User: How does a nanobody fit a site where acidic and basic side chains sit close together among aromatic rings? The target is an N-acetyltransferase domain-containing protein from Acidobacteriota.

Target: MSSMSAIAYRQACKSDIPAMARLRSLEWGEENYWRNRIDGYMDCKFHPQHGLKQRVVFVAVQTNFMVGFVAGHLTRRNDCDGELEWINVIPSRRGSGVALELLRRLAEWFAEHGARRICVDVDPANTAARRFYTKHGAGDLNRHWLVWDDISVVLAS

Starting nanobody: EVQLVESGGGLVRAGGSLRLSCAASLRYSISGFVYAGWFRQDPGKEREFVAAIRLRKGSTSYPDSVKGRFTISKDNARNAVYLQMNNLKPEDTAVYYCAVTDRHSFDREYISYWGQGTQVTVSS

Backbone model:
């Protein structure tokens, strides 16, 4: 099977954790740190402040190779219904539409759970991430937070 | 689960110094967070920001009430964060809490984990 096969999008399982941890560690931190952090997030043992139990992780996989993932959860933070926790795509697939499709899958999950107003924390210096979110309908809440007033705008594009 | 353990509090006379320590008691490196820092609380009031350090960059911030007197630092080898408090005033009397966050703002609302607190009492 060629490594250029179609990308499959599905919910994560525990066996996906090593690959997700590897993707996080490309930005910072050790893989073992991220394995524990993602595992705890998925098991509701590591709660973002005001985070609720309902959460989801989607992965993008080509053959047996992970190319990206996204995580989000319901919340009471920032007068929002949900929060985007992580979104990562391997460097070679950035700009190819993988991040957008992951975001759409998360948006569908939020919609299914009655969540419309979604926030995301972003480093003010991370202009690439801020540009991606604003391109797809997010607006400024403050210096560190962007918000979709209604995440369903991601689905209409 | 991350647990933060504060130490170094106590009774000191005005003009004196104390050094607070905060160590993570779990397998996680404290530098795996975005910020670590300190808040303090008087009875009946909200927790007040005291100091923060951006763990990966080392940059620090303080409110005007303690700037120049308090210094936050980190020690990656000991998995610890410190608050050096000099020229202490009776107004500095409070319970001091270590805090860490994985968010890009060090506000009470966005703290991921809190320590149990250590009492600092400054007598005149």
């Amino acid at each position: 099977m060629s490594s250029m096969s179609a990308i499959a999008y599905r919910q994560a399982c525990k066996s996906d954790i090593p690959a997700m941890a590897r993707l996080r560690s490309l930005e910072w931190g050790e893989e073992n740190y991220w394995r524990n952090r993602i595992d705890g997030y998925m098991d509701c043992k590591f709660h973002p402040q005001h985070g609720l139990k309902q959460r989801v992780v989607f992965v993008a996989v080509q053959t047996n190779f992970m190319v990206g993932f996204v995580a989000g959860h319901l919340t009471r933070r920032n007068d929002c219904d949900g929060e985007l926790e992580w979104i990562n795509v391997i460097p070679s697939r950035r700009g190819s539409g993988v991040a957008l499709e992951l975001l759409r899958r998360l948006a569908e999950w939020f919609a299914e759970h009655g969540a419309r107003r979604i926030c995301v924390d972003v480093d003010p210096a991370n202009t690439a991430a801020r540009r991606f979110y604003t391109k797809h309908g997010a607006g400024d809440l403050n210096r560190h937070w962007l918000v979709w007033d209604d995440i369903s705008v991601v689905l209409a594009s | 689960e991350v647990q933060l353990v504060e130490s170094g509090g106590g009774l000191v006379r005005a003009g004196g110094s104390l050094r607070l320590s905060c160590a993570a008691s779990l397998r996680y490196s404290i530098s795996g967070f975005v910020y670590a820092g300190w808040f303090r609380q008087d009875p009946g009031k909200e927790r007040e920001f005291v100091a923060a350090i951006r763990l990966r960059k080392g940059s620090t911030s303080y409110p005007d009430s303690v700037k120049g007197r308090f210094t936050i630092s980190k020690d990656n080898a000991r998995n610890a964060v410190y608050l050096q408090m000099n020229n202490l005033k009776p107004e500095d009397t409070a319970v001091y809490y270590c805090a860490v966050t994985d968010r890009h703002s060090f506000d009470r609302e966005y703290i991921s984990y809190w320590g149990q607190g250590t009492q600092v009492t400054v007598s005149s």

Reply: A charge that attracts one neighbor may repel the next, so placement matters. All structures and outcomes here reflect a prediction model's view of the interface, not laboratory measurement. Numbering is sequential along each chain, not by an antibody scheme.

User: What does G32A/Y110R do to the starting design?

Reply: Computed binding goes down. In CDR3, Y110 lies against target R77 and W145 and hydrogen-bonds to N78 and W145; arginine instead pairs with target D121. The pose shifts, and the backbone hydrogen bond from CDR1 position 32 moves from target Y33 to W28. Either edit could be responsible.

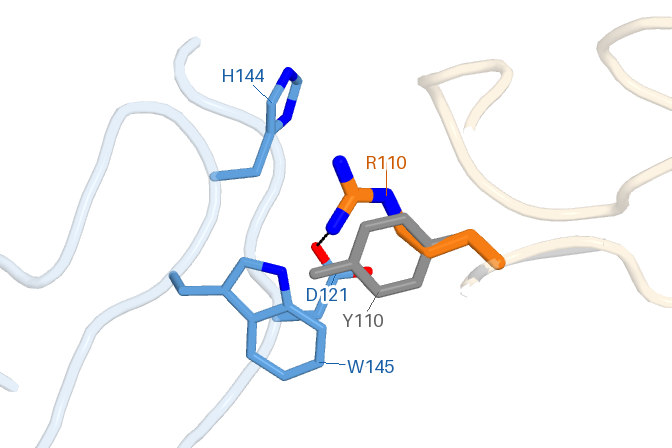
Y110R near target D121, H144 and W145, with the old binder overlaid on the new pose, the old side chain gray, the new orange and target residues blue. Each close-up shows one of several predicted models, with close polar atoms joined by dashes; the text counts only contacts that most of the models share.

User: And R103K/E109D, both in CDR3?

Reply: This candidate is predicted to be tolerated, without gain. Lysine keeps arginine's salt bridges to target E83 and E85, suggesting that either cation serves. The backbone hydrogen bond of binder 109 switches from target Q49 to R77. The start remains the working design.

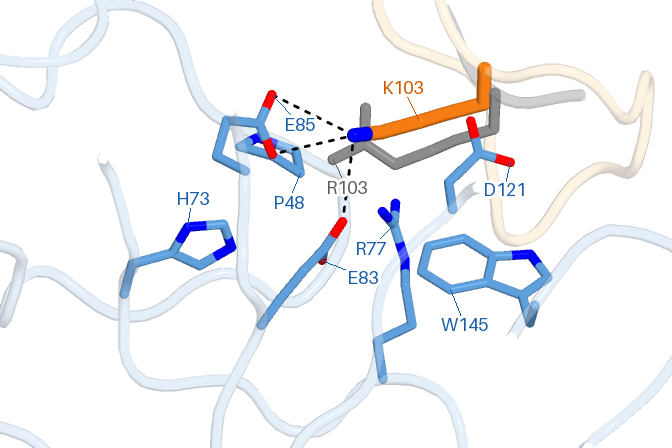
R103K with target R77, E83, E85 and D121.

User: What about D102T/S105Q?

Reply: Computed binding goes down sharply. Threonine removes the charge that pairs with target R37, while glutamine enlarges a residue resting on target H144. Either could matter, but the model cannot place this candidate reliably.

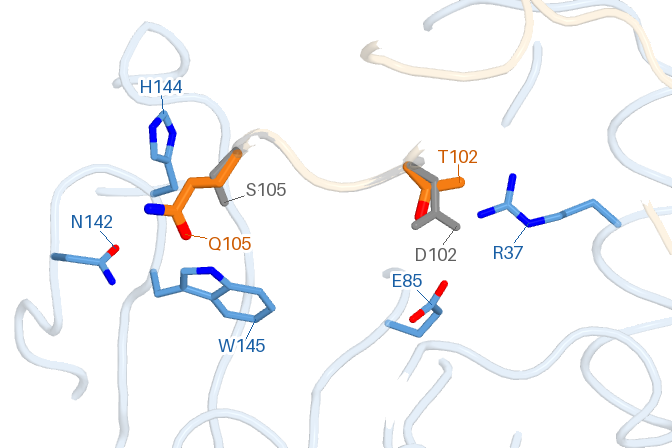
D102T/S105Q overlaid on the earlier pose, near target R37, E85 and H144.

User: How does R103P/I111V fare?

Reply: It is predicted to be damaging. Proline still touches target W145 but gives up the salt bridges to E83 and E85, and binder H104 loses its hydrogen bond to the target D123 backbone. V111 gains a backbone hydrogen bond to target Q49, apparently too little to compensate.

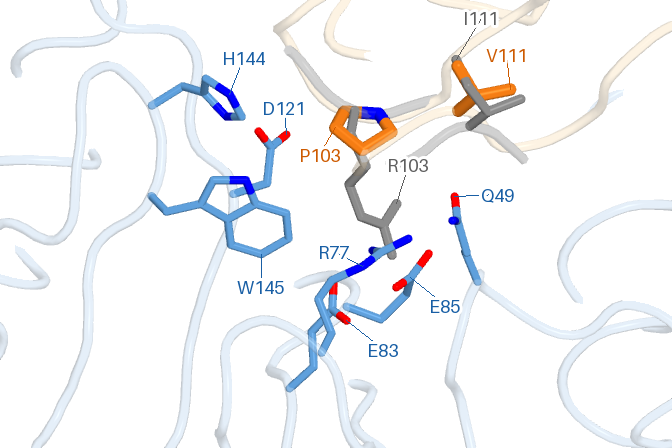
R103P/I111V with target Q49, E83, E85 and W145.

User: What happens with R27Y/Y110K?

Reply: The pair is predicted to be severely damaging, and no dependable pose emerges. Binder R27 only grazes target N32 and N36, whereas Y110 is well engaged. Lysine would sacrifice the ring and might be repelled by target R77, though its effect is not isolated.

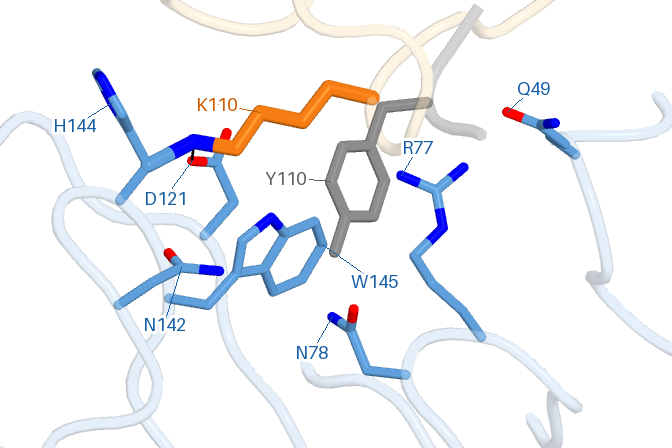
Y110K with target R77, N78 and W145.

User: And R56K/Y110D?

Reply: Computed binding is about level, so the working design stays. In CDR2, lysine rests on target W28 as arginine does. D110 trades tyrosine's contacts for hydrogen bonds to target H144 and W145, while binder H104 loses its hold on H144. A ring at 110 seems dispensable.

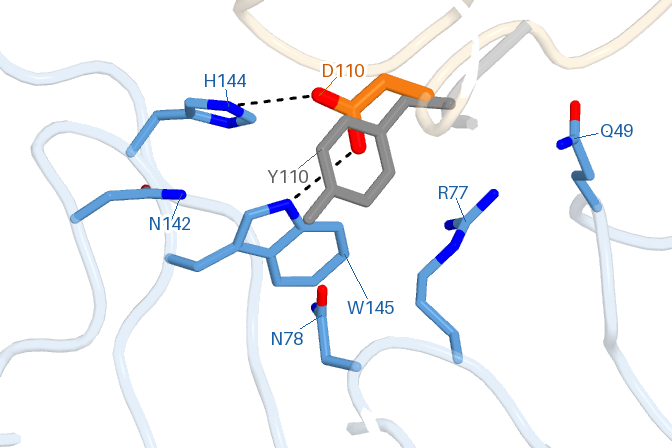
Y110D with target R77, H144 and W145.

User: What does G32P/Y110W give?

Reply: Computed binding goes far down, with no trustworthy pose to explain why. Proline restricts the backbone where glycine hydrogen-bonds to target Y33, and tryptophan could disturb the fit against target N78 and W145.

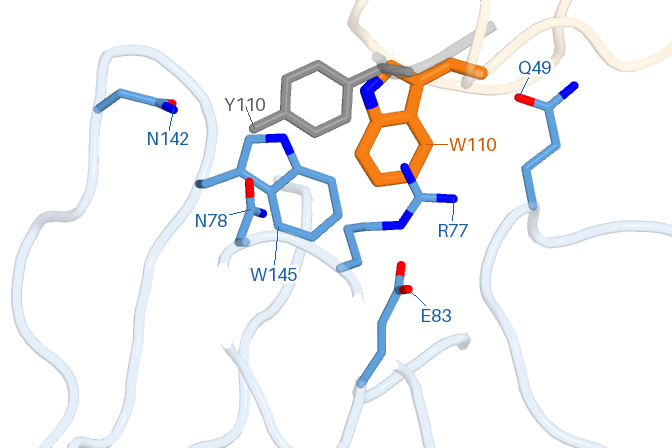
Y110W with target R77, N78 and W145.

User: How about Y28A/R56E?

Reply: These edits are predicted to be tolerated, but are not kept. Binder A28 still touches target Y33 while losing tyrosine's reach to N36 and F46, and E56 only brushes target E27 and W28. Neither original side chain looks essential.

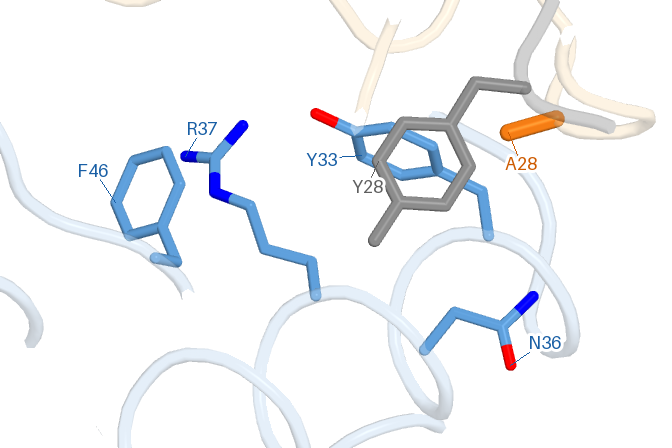
Y28A with target Y33, N36 and F46.

User: What comes of D102E/S112D?

Reply: This candidate is predicted to be advantageous and becomes the working design. The longer E102 keeps the salt bridge to target R37, packs against it and adds a hydrogen bond to target Y33. Binder 112, previously without a steady partner, forms a salt bridge with target R77. Both acids plausibly complement the site's arginines, although their contributions cannot be separated.

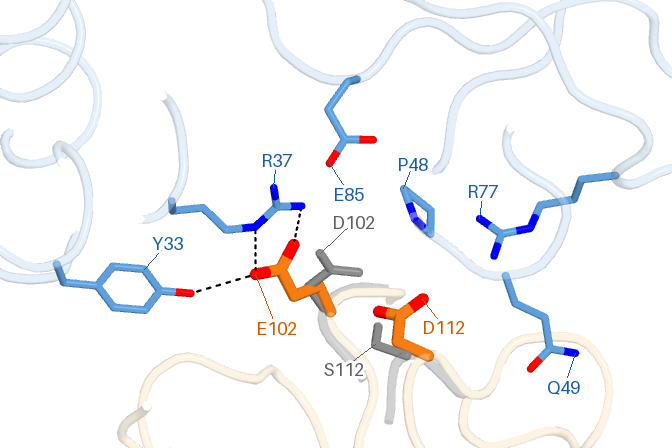
D102E/S112D with target Y33, R37 and R77.

User: From there, what does E102R/S105Y do?

Reply: It is predicted to be strongly damaging, leaving the pose uncertain. Arginine puts a positive charge where glutamate pairs with target R37, and tyrosine may crowd target H144. As with D102T/S105Q, losing the acid coincides with adding bulk, so the cause is ambiguous.

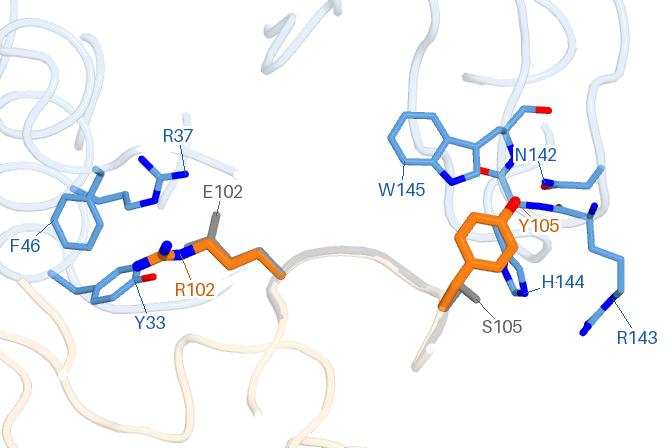
E102R/S105Y overlaid on the earlier pose, near target Y33, R37 and H144.

User: And R56K/S105G?

Reply: Computed binding goes up, and both edits carry forward. K56 retains the contact with target W28 and adds a hydrogen bond to the E27 backbone. Glycine largely withdraws from target H144, while binder Y110 settles against it and binder H104 hydrogen-bonds to the target D123 backbone. Glycine may let CDR3 adjust, since R56K brings no gain in its earlier pairing, but the backgrounds differ.

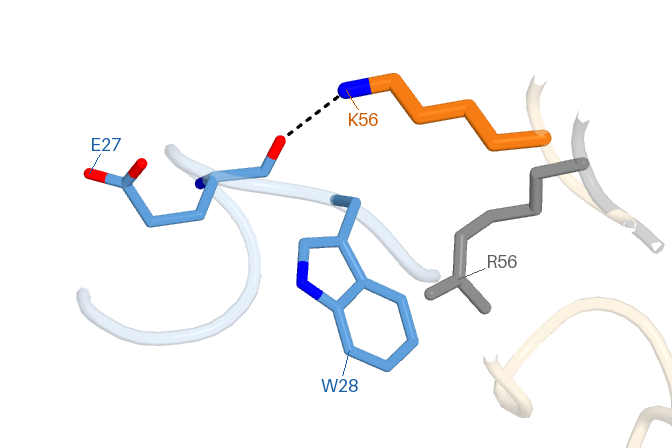
R56K with target E27 and W28.

User: What about Y28D/F33Y in CDR1?

Reply: The pair is predicted to be advantageous and joins the working design. Binder 28 lets go of target Y33 and N36. Binder 33, previously marginal, now lies against target Y33 and makes a backbone hydrogen bond to target W28. Binder S29 and S31 also gain contacts, so the benefit may come from reseating the loop.

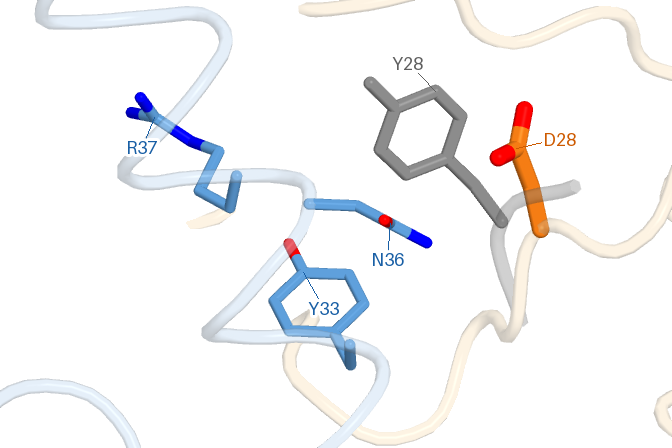
Y28D with target Y33, N36 and R37.

User: How does Y110W/D112E compare?

Reply: Computed binding barely moves, and neither edit is kept. Tryptophan preserves packing against target R77, H144 and W145, hydrogen-bonding to H144 instead of N78. Binder D112 only skims Q49 and R77 of the target here, and glutamate has no lasting contact. This tolerance casts suspicion on proline in G32P/Y110W, albeit in another background.

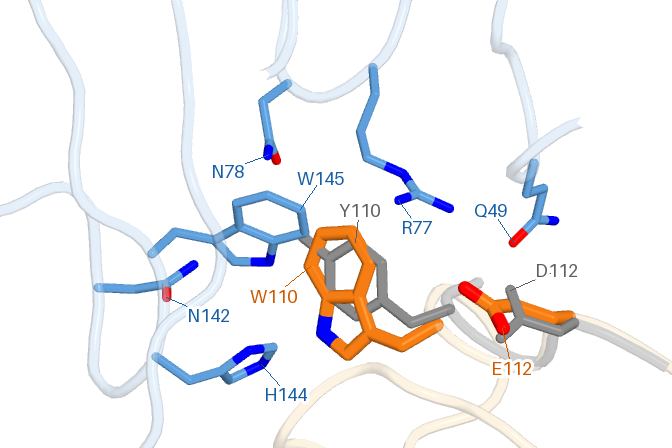
Y110W/D112E with target Q49, R77, H144 and W145.

User: What does G32V/Y110D do?

Reply: Computed binding goes up, making this the working design. Valine packs against target Y33, which glycine hardly reaches. D110 hydrogen-bonds to target H144 and W145 and, through its backbone, to R77. The pose shifts: binder E109 gains hydrogen bonds to target R77 and N78, while binder S29 and S31 lose their recent contacts. Because R56K/Y110D is neutral, the gain may depend on valine or on the intervening edits.

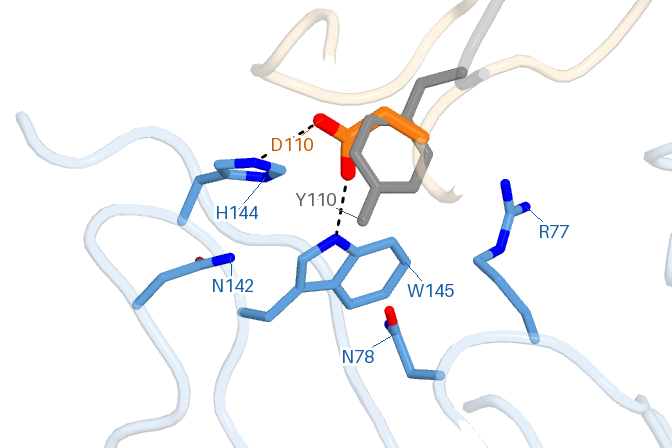
Y110D with target R77, N78, H144 and W145.

User: And R27L/D28F?

Reply: It is predicted to be tolerated, leaving the working design unchanged. Leucine loses arginine's contact with target F46, while phenylalanine keeps aspartate's contact with target Y33 and adds N36 and F46. The changes may offset each other.

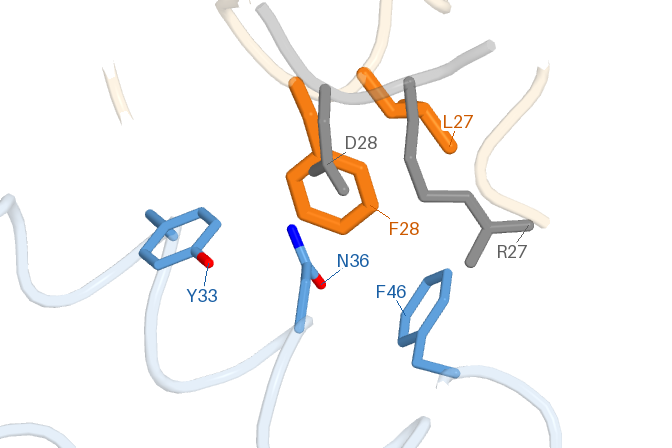
R27L/D28F with target Y33, N36 and F46.

User: Which design is best overall?

Reply: The one carrying Y28D/G32V/F33Y/R56K/D102E/S105G/Y110D/S112D. Its computed binding is far above that of the start, and its interface is confidently predicted.

Final nanobody: EVQLVESGGGLVRAGGSLRLSCAASLRDSISVYVYAGWFRQDPGKEREFVAAIRLKKGSTSYPDSVKGRFTISKDNARNAVYLQMNNLKPEDTAVYYCAVTERHGFDREDIDYWGQGTQVTVSS

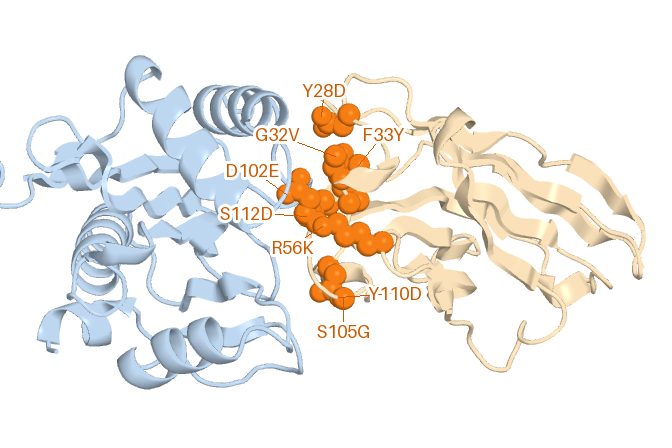
The final complex, target pale blue and binder pale orange, with side chains that differ from the start as orange spheres.

User: What does this target want from a binder?

Reply: The predictions favor a CDR3 that matches the site's mixed charges: an acid at 102 for target R37, arginine or lysine at 103 for target E83 and E85, and aspartate at 112 near target R77. Binder H104, never varied, lies along target D121 to D123. Position 110 accepts an aromatic residue or aspartate beside target H144 and W145. In CDR1, the favored design sets V32 against target Y33, while binder 27 and 28 are permissive, as is 56 in CDR2.

The predictions disfavor losing the charge at 102 or 103, bulk at 105, a cation at 110 and proline at 32. Each of these warnings is an inference from paired edits.